# Substitutions in an antibody Fv against an MmcQ/YjbR family protein

The target was an MmcQ/YjbR family DNA-binding protein from Alphaproteobacteria.

Target sequence: MTPVEIETFAMALPDATKITLWRRQDVYKVRGKVFAICETDSLSFKATGIAYAVLVQDGPGRPAPGFVPGHWVNMPLSEVAPDDAADWIATSYRLAAAGLSKTARAELGIG

Starting Fv, with VH and VL each numbered sequentially: VH: QVQLQESGPGLVKPSQTLSLTCSFSGFSLSNPYLAVGWIRQPSGKGLEWLAYITSDDKTYYNPSLKSRLTISKDTSKNQVSLKITSVTAADTAVYFCARFTDEGLDYWGQGTLVTVSS VL: DIQMTQSTSSLSASVGDRVTITCRASQRSTILLAWYQQKPGKAVKLLIYYIGELESGVPSRFSGSGSGTDYTLTISSLQQEDFATYFCQQYDDGTYTFGQGTKLEIK

Every structure and binding effect described here was computed, and none was measured.

## Round 1: VH D102M

The first substitution replaced Asp102 in CDR-H3 with methionine, trading a short, charged side chain for a flexible, hydrophobic one. The starting Fv could not be placed reliably on the target, so the aspartate's partners were unknown.

Predicted affinity decreased, and the starting design remained the incumbent, the best so far. The variant's placement was also uncertain, leaving no contacts to explain the loss.

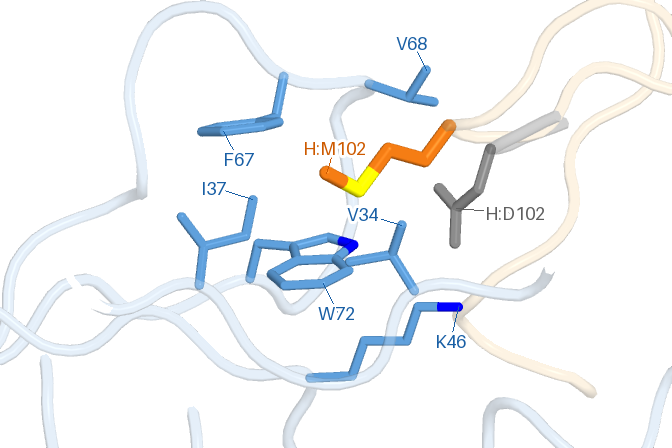
VH D102M with target residues including Lys46, Phe67 and Trp72; close-ups show the old side chain in gray, the new one in orange and target residues in blue. Only one of the repeated predictions is pictured each time, with dashes for its possible hydrogen bonds; the text counts only contacts that most of the models share.

## Round 2: VH P32S

Pro32 in CDR-H1, whose contacts were likewise undefined, became serine. Such an exchange generally loosens the backbone and adds a small hydroxyl group.

The modelled interaction was about as strong as before, so the incumbent stayed. Serine brought no dependable binding orientation, and any added flexibility had no evident benefit.

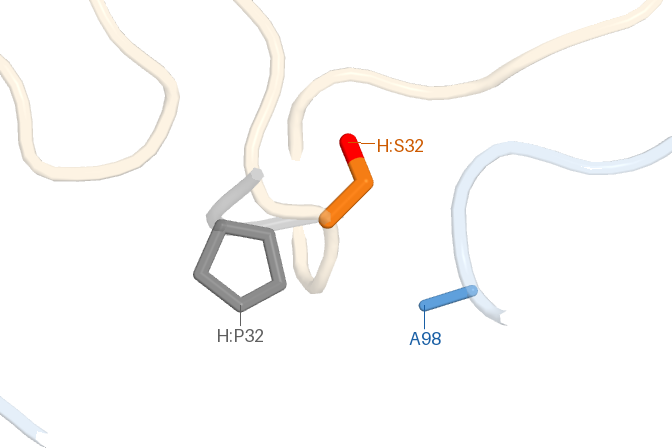
VH P32S with target Ala98, the old binder superimposed on the new pose.

## Round 3: VL Y50E

In CDR-L2, the aromatic ring of Tyr50 gave way to a negatively charged glutamate. What the tyrosine touched could not yet be established.

The modelled interaction got weaker, and tyrosine was retained. The broad surface of the ring may have been useful, although neither complex was defined well enough to show how.

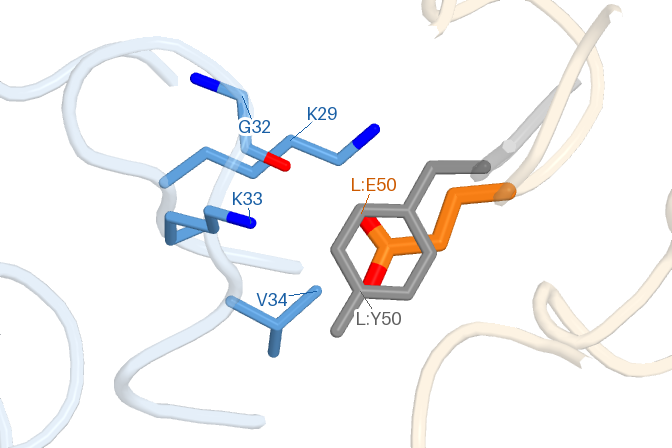
VL Y50E with target Lys29, Gly32, Lys33 and Val34.

## Round 4: VL Y49D

Tyr49, the framework residue just before CDR-L2, was changed to aspartate. It too had no contacts that could be assigned with confidence.

Predicted affinity was essentially unchanged, and the substitution was not carried forward. The position appeared to tolerate a small acid in place of a ring, but the way the Fv met the target remained unresolved.

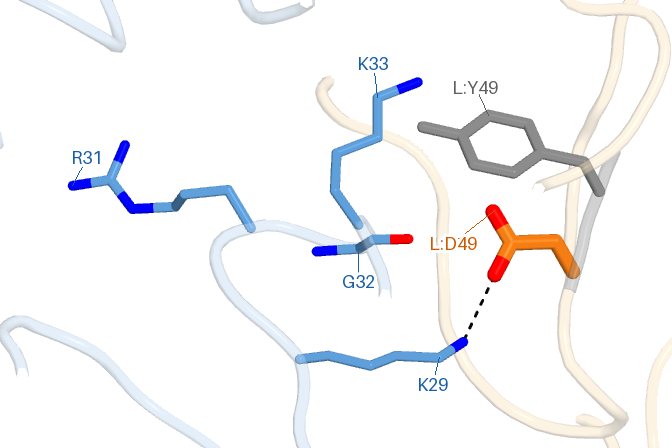
VL Y49D with target Lys29, Arg31, Gly32 and Lys33.

## Round 5: VH D102Y

Asp102 in CDR-H3, still without known partners, was replaced by tyrosine, which is bulky and neutral but can form hydrogen bonds.

The result was a decrease in predicted affinity, so aspartate stayed. No reliable geometry emerged. Since methionine had also fared worse, a plausible inference was that this position favored small size, negative charge or both.

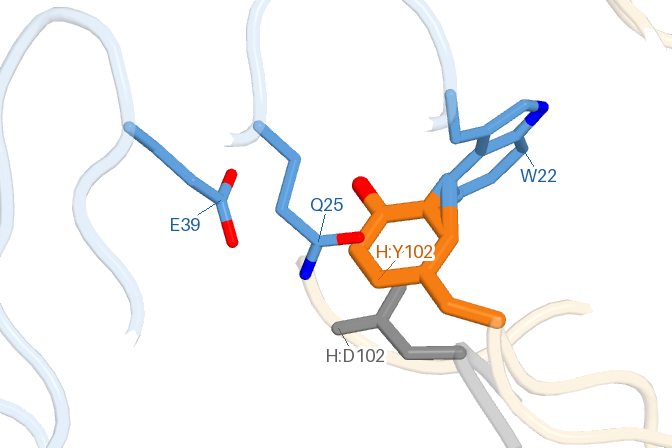
VH D102Y with target Trp22, Gln25 and Glu39, the old binder overlaid on the new pose.

## Round 6: VL Y49L

Leucine, a branched hydrophobic residue, took the place of framework Tyr49, whose relation to the target was still unclear.

This weakened the modelled interaction, and the starting design remained the incumbent. Loss of the ring alone was an unlikely cause, because aspartate had been tolerated here. With no trustworthy placement, the difference between the two replacements went unexplained.

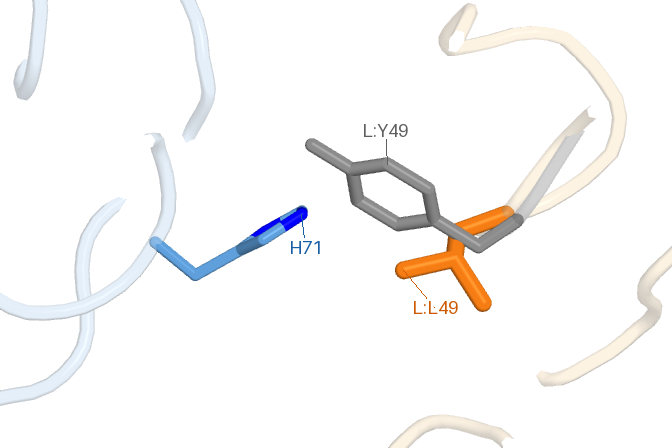
VL Y49L with target His71, the old binder superimposed on the new pose.

## Round 7: VH Y33D

Tyr33 in CDR-H1 was exchanged for aspartate, putting a compact acid where a large ring had been. The tyrosine had no assignable contacts.

Predicted affinity increased, and the variant became the incumbent. The Fv now adopted an interpretable pose, in which VH Asp33 formed a salt bridge with target Lys46. Pairing a carboxylate with the positively charged lysine probably helped to fix the orientation in a way that neutral tyrosine could not.

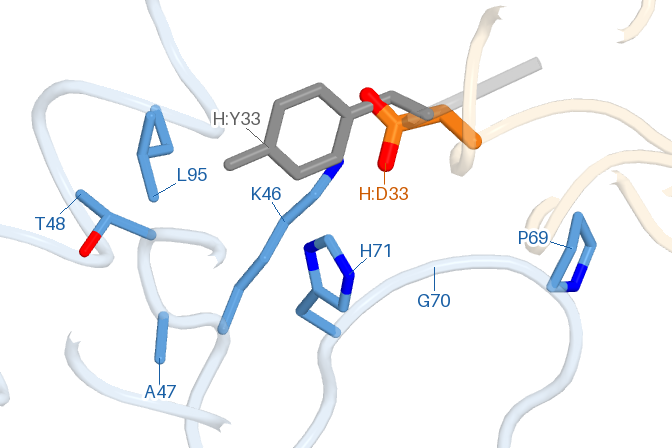
VH Y33D with target residues including Lys46, Pro69, Gly70 and His71.

## Round 8: VL D92Y

Asp92 in CDR-L3, which made no persistent contact with the target, became tyrosine.

The modelled interaction got stronger, and the substitution joined VH Y33D in the incumbent. The new tyrosine only grazed target Pro65. An aromatic ring is generally a better neighbor for proline than a carboxylate is, so it may have suited this loop. With so light a contact, however, removing an unpaired charge could have mattered as much.

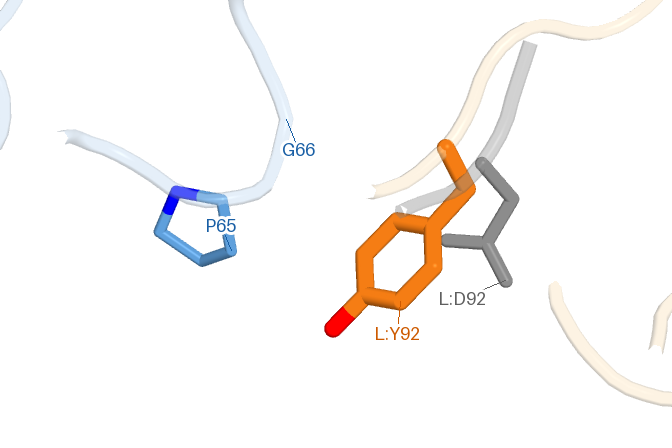
VL D92Y with target Pro65 and Gly66.

## Round 9: VH E103D

Glu103 in CDR-H3 formed a salt bridge with target Lys33. Substituting aspartate kept the charge while shortening the side chain by one methylene group.

Predicted affinity fell, and glutamate was kept. Asp103 still paired with Lys33 and also lay against it. Elsewhere, VL Tyr50 met target Gly32, the VL Gly68 backbone hydrogen-bonded to target Trp22, and VL Tyr91 bonded to the backbone of target Phe67. The backbone hydrogen bond between VH Pro32 and target Gly70 disappeared. The shorter acid may have drawn the Fv into a less favorable position, for which the added contacts did not compensate.

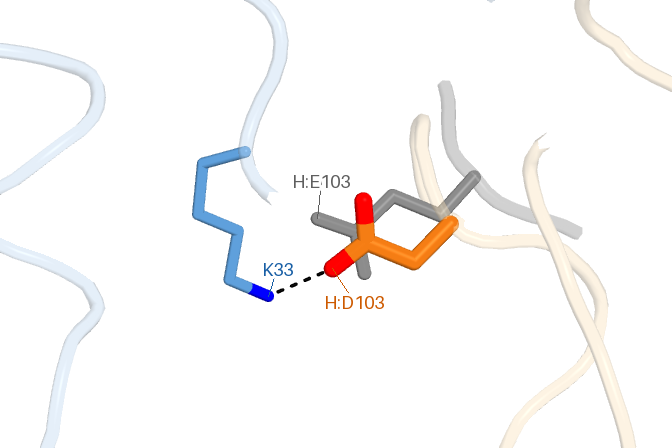
VH E103D with target Lys33.

## Round 10: VH D33L

Asp33 in CDR-H1, the salt-bridge partner of target Lys46, was changed to leucine, which has a similar branched shape but no charge.

The modelled interaction weakened, leaving the incumbent in place. Leucine merely brushed target Gly70, and the salt bridge was gone. VH Pro32 also lost its backbone bond to Gly70, while VH Glu103 settled against target Lys33. The comparison suggested that aspartate's value lay in its charge more than its shape.

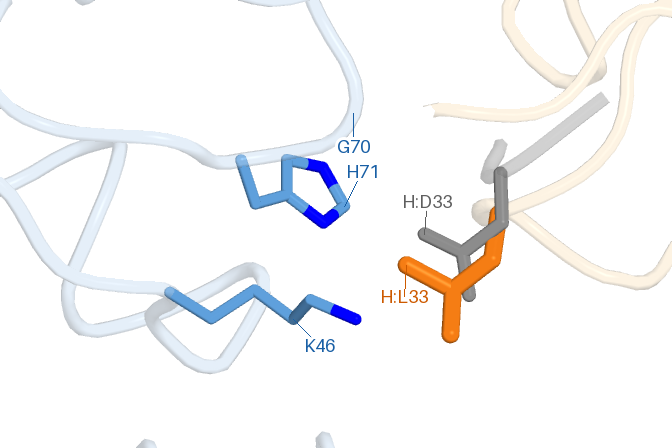
VH D33L with target Lys46, Gly70 and His71.

## Round 11: VH F100I

Phe100 in CDR-H3 made only glancing contact with target Pro69. It was replaced by isoleucine, a smaller hydrophobic residue that branches close to the backbone.

Predicted affinity rose, and the substitution was carried into the incumbent. Ile100 nestled against both Val68 and Pro69 of the target. In addition, VL Tyr92 reached target Gly66, and VL Tyr96 met target Val68. The compact side chain probably let this nonpolar target loop sit more snugly between VH and VL, with fit counting for more than bulk.

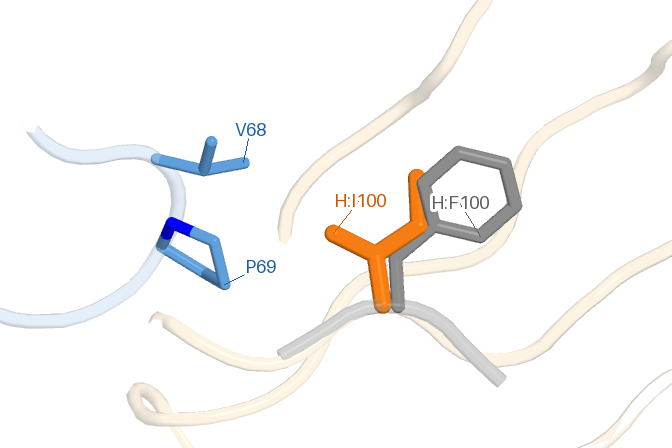
VH F100I with target Val68 and Pro69.

## Round 12: VH L34I

Leu34 in CDR-H1, in marginal contact with target Pro69, became its isomer isoleucine.

There was no appreciable change in predicted affinity, and the incumbent stood. Ile34 had no lasting target contact. VH Tyr52 shifted from target Val68 to Pro69, VH Tyr60 also reached Pro69, and VL Ile31 met target Phe67. Meanwhile, VH Pro32 lost its bond to target Gly70, and VL Tyr96 parted from Val68. These gains and losses may have roughly cancelled.

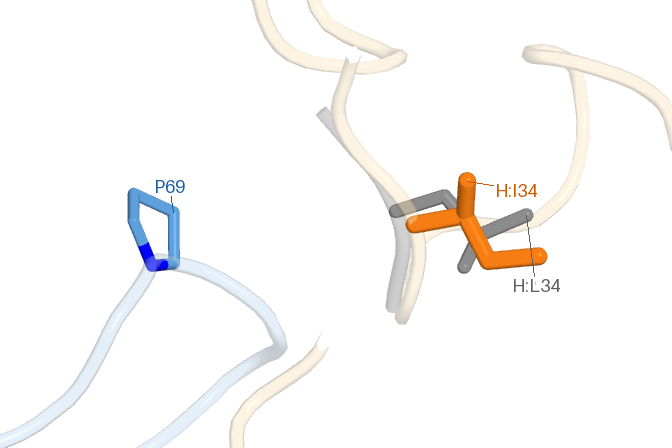
VH L34I with target Pro69.

## Round 13: VL Y50L

In the incumbent, Tyr50 of CDR-L2 lay across Lys33 and Val34 on a target strand. Leucine was substituted, keeping hydrophobic character without the ring or hydroxyl.

The modelled interaction became far weaker, and tyrosine stayed. Leu50 touched Val34 but no longer Lys33. Hydrogen bonds from the VL Ser29 backbone to target Gln25 and between VH Pro32 and target Gly70 were also lost. An aromatic ring can lie along a lysine side chain while covering a neighboring residue, and leucine probably lacked the breadth to do both.

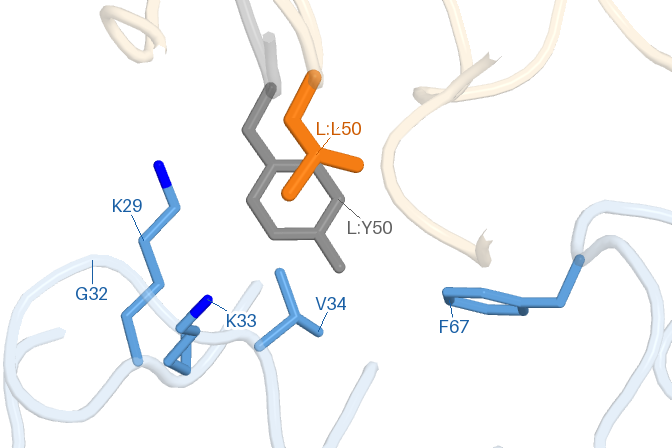
VL Y50L with target Lys29, Gly32, Lys33, Val34 and Phe67.

## Round 14: VH D33E

Asp33 in CDR-H1, paired with target Lys46, was lengthened to glutamate.

Predicted affinity held about level, so the incumbent kept aspartate. Glu33 formed the same salt bridge. Taken with the tyrosine and leucine variants, this implied that the position needed a negative charge but allowed some latitude in reach, perhaps because the flexible lysine could adjust to either acid.

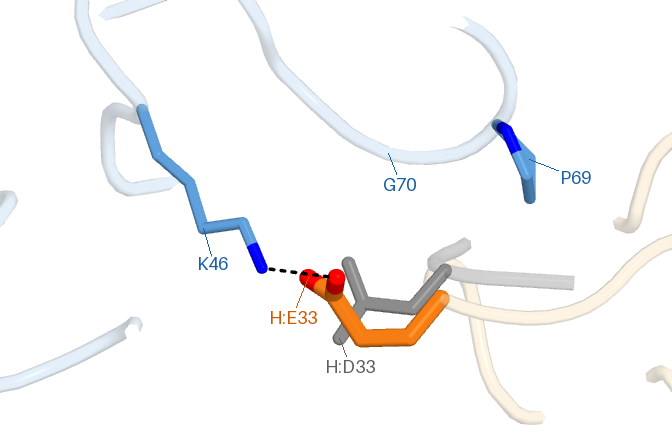
VH D33E with target Lys46, Pro69 and Gly70.

## Round 15: VL Y50M

Tyr50 in CDR-L2, resting on target Lys33 and Val34, was replaced by methionine, which is longer and more pliable than leucine.

Predicted affinity decreased sharply, and the incumbent was unchanged. Met50 kept only the Val34 contact, and the VL Ser29 backbone again lost its bond to target Gln25. This time the bond between VH Pro32 and target Gly70 survived, so a large drop did not require its loss. The missing aromatic side chain was the likeliest common cause for glutamate, leucine and methionine.

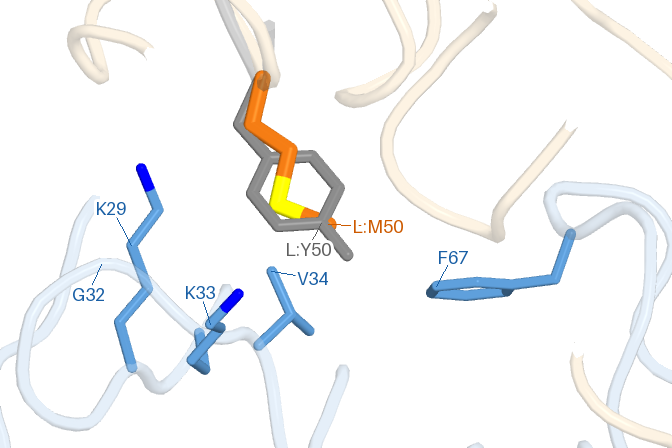
VL Y50M with target Lys29, Gly32, Lys33, Val34 and Phe67.

## Round 16: VL E53D

Glu53 in CDR-L2 formed a salt bridge with target Lys29 and leaned against target Gly32. It was shortened to aspartate.

A weaker modelled interaction resulted, and glutamate was retained. Asp53 preserved the salt bridge but lost touch with Gly32, and VL Tyr96 came away from target Val68. Glutamate's extra methylene probably allowed it to reach the lysine while also resting on the adjacent surface.

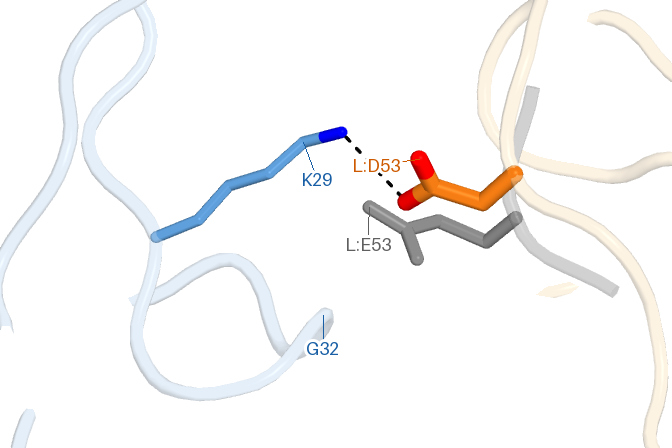
VL E53D with target Lys29 and Gly32.

## The final incumbent

The best design overall was the one from round 11, carrying VH Y33D, VH F100I and VL D92Y. Its predicted affinity was far higher than that of the starting Fv, although its interface was modelled with only moderate confidence.

Final Fv: VH: QVQLQESGPGLVKPSQTLSLTCSFSGFSLSNPDLAVGWIRQPSGKGLEWLAYITSDDKTYYNPSLKSRLTISKDTSKNQVSLKITSVTAADTAVYFCARITDEGLDYWGQGTLVTVSS VL: DIQMTQSTSSLSASVGDRVTITCRASQRSTILLAWYQQKPGKAVKLLIYYIGELESGVPSRFSGSGSGTDYTLTISSLQQEDFATYFCQQYYDGTYTFGQGTKLEIK

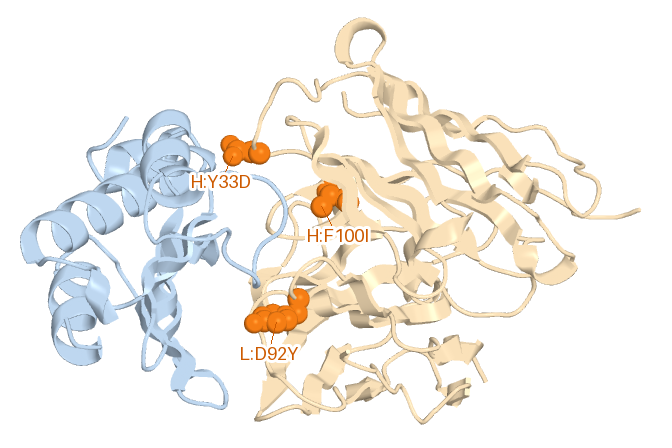
The whole final complex, with the target in pale blue, the Fv in pale orange and the side chains that differ from the start as orange spheres.

## What this target wants from a binder

The predictions favored close nonpolar packing around the target loop from Pro65 to His71. At VH 100, compact isoleucine suited target Val68 and Pro69 better than phenylalanine did. At VL 92, tyrosine was preferred to aspartate beside target Pro65 and Gly66. VH Ala35 and Tyr52 and VL Leu32, Tyr91, Asp93 and Tyr96 also lined this loop, while VL Ile31 and Ile51 covered target Leu21, but none of these was varied.

They also favored acids facing the target's lysines. Either aspartate or glutamate served at VH 33, opposite Lys46. The longer glutamate was preferred at VH 103, opposite Lys33, and at VL 53, opposite Lys29. VH Asp102, which hydrogen-bonded to target Trp72 in the final model, fared better than methionine or tyrosine in the starting background.

The change most clearly disfavored was replacing VL Tyr50, which spanned target Lys33 and Val34, with a nonaromatic residue. The predictions also argued against leucine at VL 49, against leucine or tyrosine at VH 33, and against shortening either of those glutamates, even when its salt bridge survived.